Side-chain edits in a minibinder designed against SulA

Target, the SOS cell division inhibitor SulA from Gammaproteobacteria: MPVQTDMLPVEELSQDLRASRSRISELHIPAANQMSRQLLLSGILRELNDNDDSRWACWIANTPVKSLLSESARKTGHHLLQVLARETREIAPLAIRALQSGRSHTVVVLLNRILADSEYHQLEMAARKGQADCLIIRIDS

Starting minibinder, 68 residues: NLYEATVHIKNVRGTGVYELDAEVDLEDEDGNFVKTAELPVFFYADSDDDEPKDYEAEVEVWADDLPQ

Structure prediction before any mutation:
């Protein structure tokens, strides 16, 4: 007989979880695939441009995004605001503020580290407050 | 179609991320003035409450068409 280990009432906790969808998405780009990286980032920019929301798409990184893109992809970014962080540790706080501000429909974050669970939770709360989506792109160097 | 500006913020107290609407003079990649625009500016500060510091925030905008 299987042993049942779940002794808690699920219905009281799961209703909010089932009614909510996470606004945080994460994508990992391995360093060994530079050509595919440029194509993928170009596709992300195209999707940001196709968004029907008239607010900004916000891009937060510690390196200029143009250095990561092909020449043709640099020509496709309508209504994109770049926030250049001075240090990697500033990126999550900047993203949290940009998300909760409500000025952007999407905030894209480029990182080369794994975020802590508390940072993910703060990003989710900020995204919900600002009615925005967050895309975390982790790029290996 | 990359434009940029530098915003100078003076006398900032406290730690955290700040947001302000700023009128910025956007330049093209060659440094030529293009237009003045009002944009949201975000920057990270870590000043003590009684030791204010000055900050610079770089603002970059990607657009296919900016009015000339």

The site on SulA combines a strand spanning H79 to L84 with neighbouring helices and loops. The binder's fourth strand pairs with this strand through backbone hydrogen bonds from E60 and W62. Its third strand lays L39, P40 and F42 against a largely nonpolar surface that includes target W56, L81, V83 and A98, and its second strand presents acidic side chains to target R97 and R103. Nothing here is measured; all structures and outcomes are computed predictions.

1. The first candidate is E19Q + D64E. In the starting design, second-strand E19 forms salt bridges with target R97 and R103, while loop residue D64 grazes target G77 and H78. Our model suggests that the pair hinders recognition of the target, and the starting design remains the running best. The candidate cannot be placed reliably on SulA. Removing a negative charge beside the arginines is a plausible cause, but the edits are not separated.

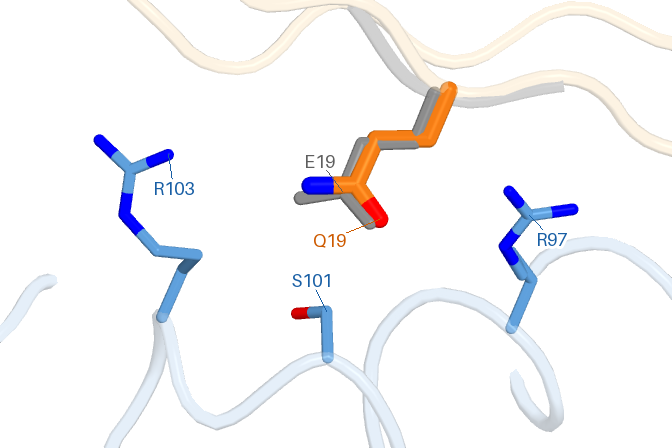
E19Q with target R97, S101 and R103, showing the old side chain in gray, the new one in orange and target residues in blue. These views use one predicted model apiece and draw its polar contacts as dashes; the text counts only contacts that most of the models share.

2. E29D + P40S changes a loop glutamate lightly touching target K66 and a third-strand proline resting against target L81 and R103. The pair pushes predicted binding sharply downward and is discarded. No dependable binding arrangement emerges. Small, polar serine may be a poor substitute for the rigid, nonpolar proline ring, although E29D could contribute.

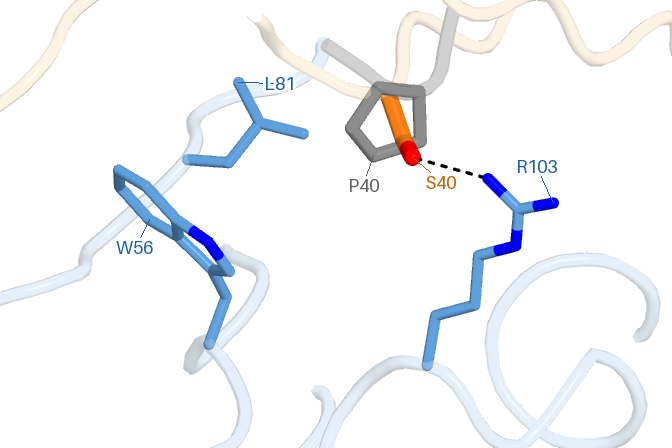
P40S with target W56, L81 and R103.

3. D21Q + L39F replaces an aspartate salt-bridged to target R103 and a leucine lying against target W56. For this variant, the predicted strength of binding shrinks, so neither edit is kept. Its placement is too uncertain to assign contacts. Either the lost charge or a bulkier ring beside the tryptophan could be responsible.

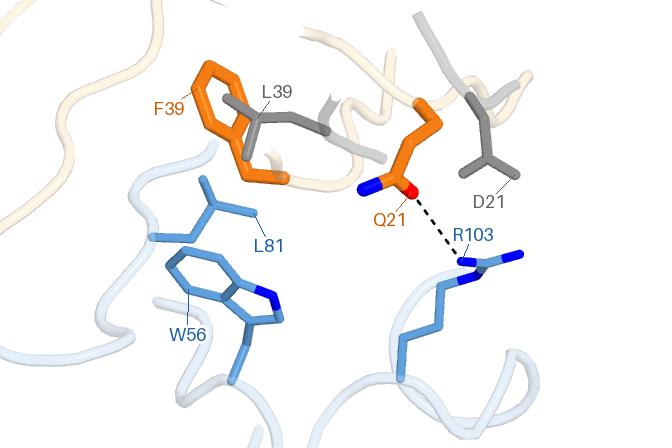
L39F + D21Q with target W56, L81 and R103.

4. L26F enlarges a second-strand residue that has no stable contact with SulA. Our model suggests that L26F has little effect on recognition of the target, and leucine stays. The phenylalanine also makes no lasting contact, consistent with a position outside the interface.

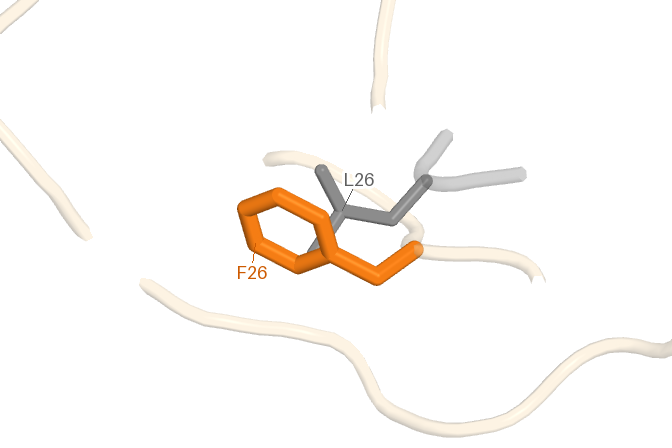
L26F, with no target residue close enough to be drawn.

5. L2F + E58D alters a first-strand leucine that lies against target K66 and a fourth-strand glutamate that skims target Q82 and L84. The pair pushes predicted binding upward and gives the new running best. F2 contacts target V65, K66 and R74, while D58 remains peripheral. Binder W62 trades its contacts with target V65 and K66 for packing against T76. The larger ring at position 2 may cover the valine and the aliphatic stems of the basic residues more fully, though its effect is not isolated from E58D.

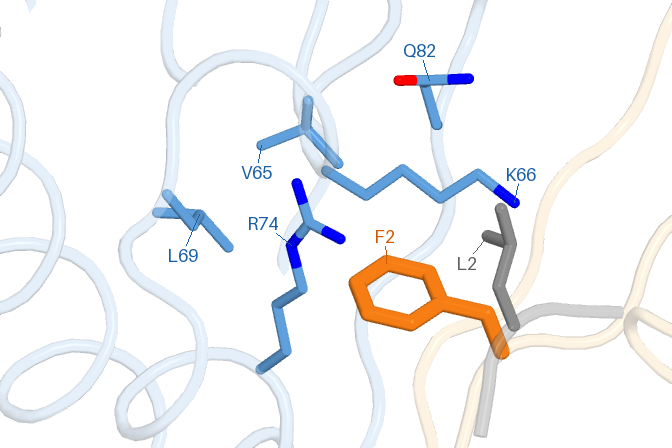
L2F with target V65, K66, L69, R74 and Q82.

6. Y18F removes the hydroxyl from a second-strand tyrosine in marginal contact with target R97. For the Y18F variant, the predicted strength of binding persists, and the running best is unchanged. F18 has no steady partner on SulA, suggesting that the hydroxyl and its glancing contact add little.

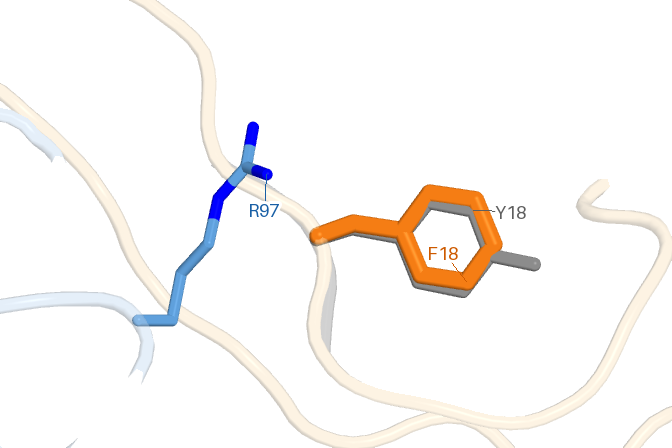
Y18F with target R97.

7. The next candidate is E29K + F42Y. In the running best, E29 forms a salt bridge with target K66, and F42 sits among target V83, R97, A98 and S101. Our model suggests that the pair leaves recognition about the same, and it is not adopted. K29 loses the bridge, while Y42 retains most of the ring's packing and hydrogen-bonds to target S101. Binder P40 gains contact with target W56, and binder V17 loses its backbone hydrogen bond to target R97. Both edits may be mild, or their effects may cancel.

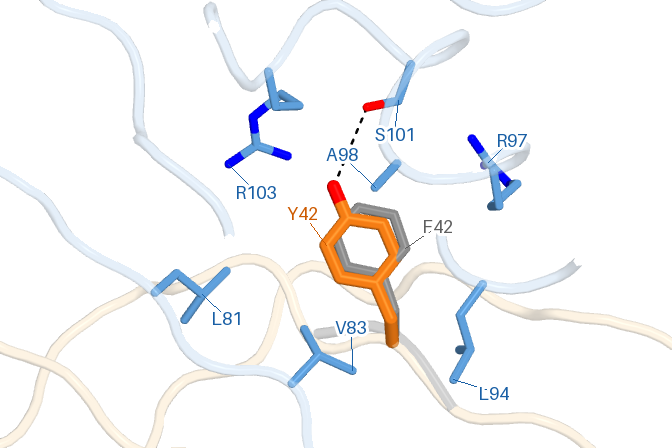
F42Y with target L81, V83, L94, R97, A98, S101 and R103.

8. E19A truncates the glutamate that bridges to target R97 and R103. This edit pushes predicted binding downward, so E19 is retained. Alanine still touches target R97 but cannot form salt bridges. Binder E60 also loses a hydrogen bond to target Q82, and binder W62 its contact with target G77. As a single edit, E19A supports the inference that the arginines favor an acidic partner here, in line with candidate 1.

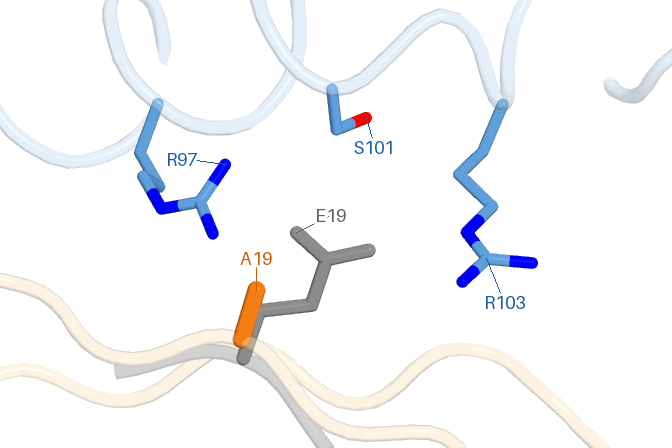
E19A with target R97, S101 and R103.

9. A63T + D64N changes the end of the fourth strand and the adjoining loop, where both residues only brush target G77 and H78. For this variant, the predicted strength of binding grows, making it the running best. T63 hydrogen-bonds to target H79 and the backbone of H78, N64 stays marginal, and binder W62 gives up contact with target T76 and G77. Threonine suits a strand and adds a hydroxyl that may secure the end of the pairing, although N64 could share the credit.

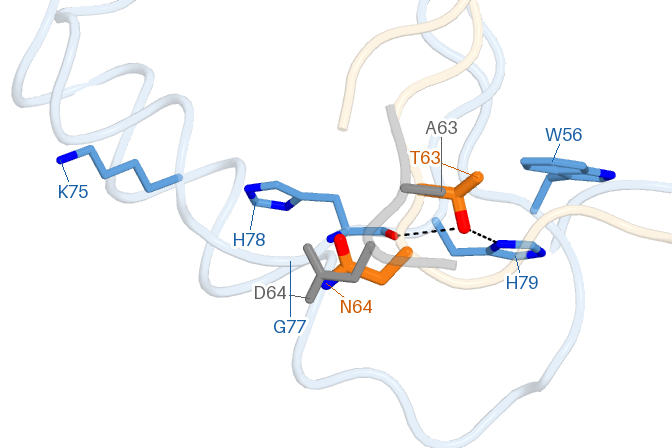
A63T + D64N with target W56, K75, G77, H78 and H79.

10. L26F is now applied to the updated running best, where L26 still lacks a stable target contact. Our model suggests that it hinders recognition of the target, and it is dropped. F26 stays out of the interface. Binder W62 gains packing against target A73 and hydrogen bonds to the backbones of R74 and H78, but binder T63 loses its hydrogen bond to target H79. An indirect disturbance of T63, absent from candidate 4, might explain the differing outcomes.

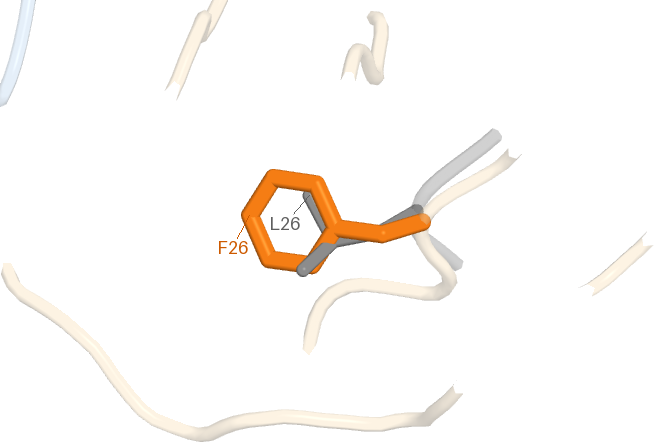
L26F, with no target residue within drawing range.

11. D21Q + F42I replaces the aspartate paired with target R103 and the ring seated among target V83, R97, A98 and S101. Together they push predicted binding steeply downward, and neither is kept. Q21 holds target R103 by a hydrogen bond instead of a salt bridge, and I42 reaches target L94 but no longer S101. Hydrogen bonds from binder E19 to target S101 and binder T63 to target H79 disappear, although T63 gains backbone pairing with target H78. Losing the charge, the aromatic surface or both probably accounts for the drop.

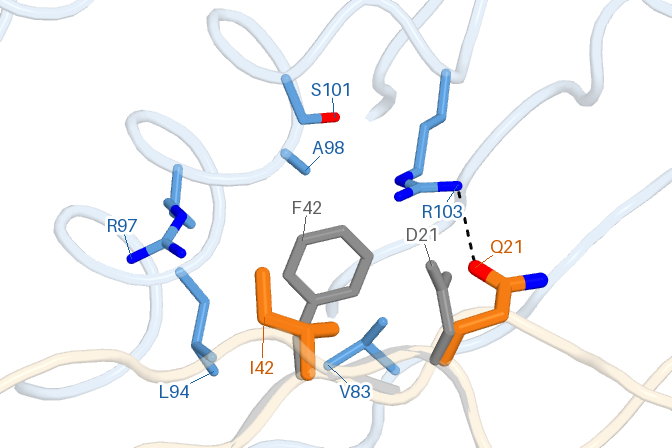
F42I + D21Q with target V83, L94, R97, A98, S101 and R103.

12. E29D + E60N shortens the glutamate bridged to target K66 and replaces the one that packs and pairs backbones with target Q82. For this variant, the predicted strength of binding shrinks, and the running best stands. Both new residues preserve those interactions, so the local contacts do not explain the result. The cost may be indirect, as binder Y55 loses contact with target R86 and binder T63 its hydrogen bond to target H79.

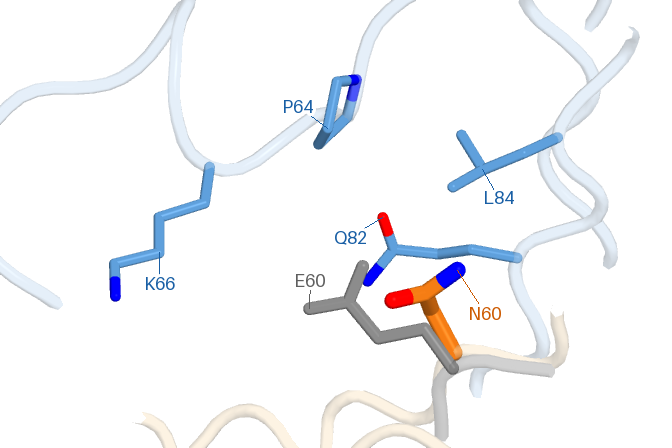
E60N with target P64, K66, Q82 and L84.

13. I9V + A57V edits the first and fourth strands at positions with no sustained target contact. Our model suggests that the pair enhances recognition of the target, and both edits are carried forward. Neither valine engages SulA, and binder Y55 loses contact with target R86, leaving the gain unexplained by contacts. Valine's preference for strands over alanine's could help at position 57, but this is conjecture.

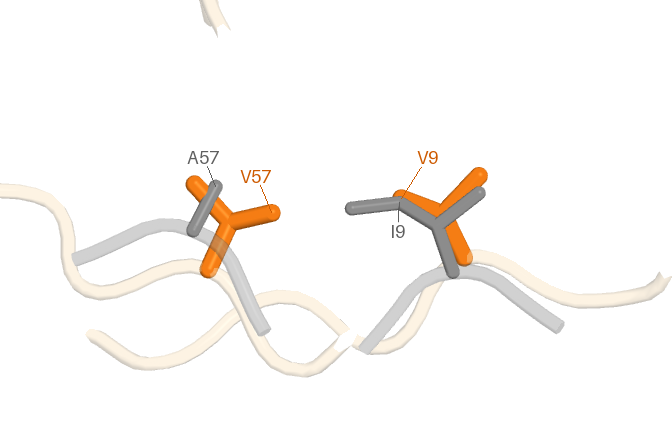
I9V + A57V, with no target residue close enough to be drawn.

14. A5G removes a first-strand methyl group that has no steady partner on SulA. The edit pushes predicted binding upward and joins the running best. G5 makes no stable target contact either, but binder W62 gains a backbone hydrogen bond with target H79. Glycine usually destabilizes strands, yet here it may let the sheet adjust toward better pairing.

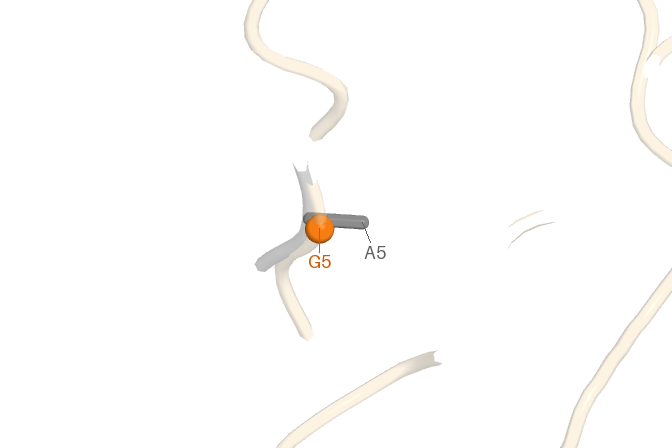
A5G, with no target residue within drawing range.

15. P40L replaces the proline lying against target L81 and R103. For the P40L variant, the predicted strength of binding shrinks greatly, and proline stays. L40 retains only target R103, while binder L39 loses contact with target W56 and binder V61 with target L81. Since leucine is also nonpolar, proline's compact shape or backbone restraint probably matters more than hydrophobicity alone, which also fits candidate 2.

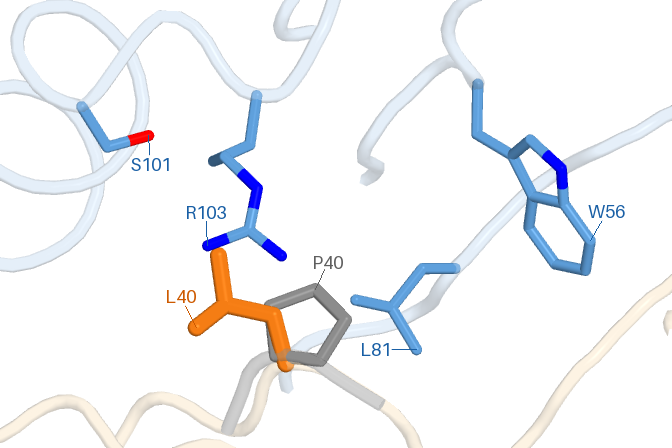
P40L with target W56, L81, S101 and R103.

16. E19P replaces the glutamate that, in the running best, bridges to target R97. Our model suggests that E19P hinders recognition of the target, and it is not adopted. P19 only grazes that arginine. Binder D21 loses its bridge to target R103, and binder F42 and E60 lose packing with target V83 and Q82, respectively. Binder L39 and V41 gain contact with target L81, and binder P40 with target W56. Charge loss is again a likely cause, possibly compounded by proline distorting the strand.

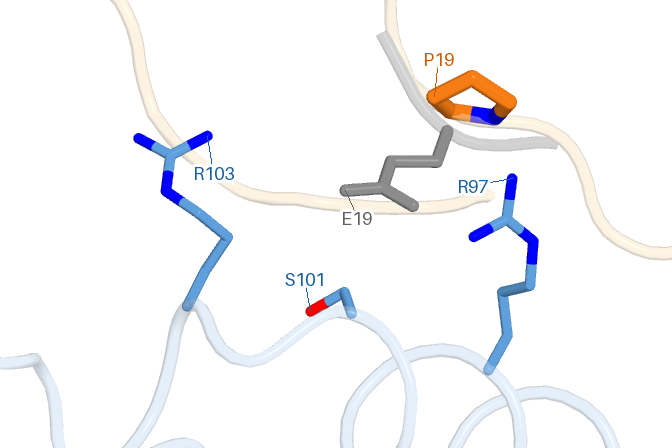
E19P with target R97, S101 and R103.

The overall best is candidate 14, carrying L2F + A5G + I9V + A57V + E58D + A63T + D64N. It is predicted to bind far better than the starting design, with a confidently modelled interface.

Final sequence: NFYEGTVHVKNVRGTGVYELDAEVDLEDEDGNFVKTAELPVFFYADSDDDEPKDYEVDVEVWTNDLPQ

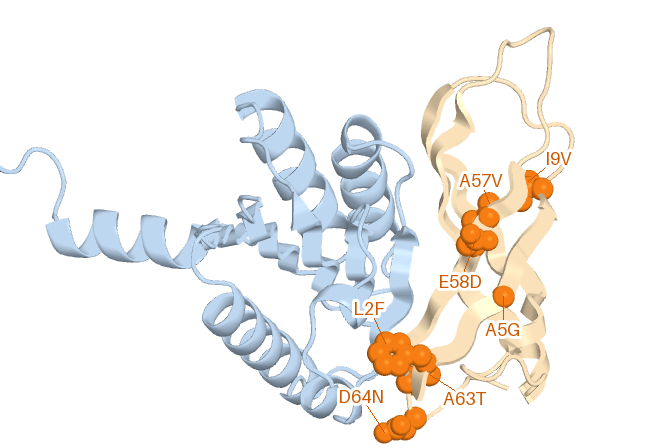
The whole final complex, with the target in pale blue, the binder in pale orange and side chains that differ from the start as orange spheres.

The predictions favor a binder that pairs with SulA's strand through the backbones of positions 60 and 62, with W62 covering target L45, V65, L69 and L80. Alongside this, they favor an acidic side chain at binder position 19, facing target R97, and proline at 40, against target L81 and R103. Paired edits give less direct support for an acid at binder position 21, aromatic rings at 2 and 42, and threonine at 63. Binder V17 and Y44 also pack against the helix around target P93, but are never varied. Away from the interface, glycine at binder position 5 and the valine pair at 9 and 57 are favored. The predictions argue against neutralizing the acids facing the arginines, replacing P40 with a flexible side chain, or adding bulk at binder position 26, which is neutral at best.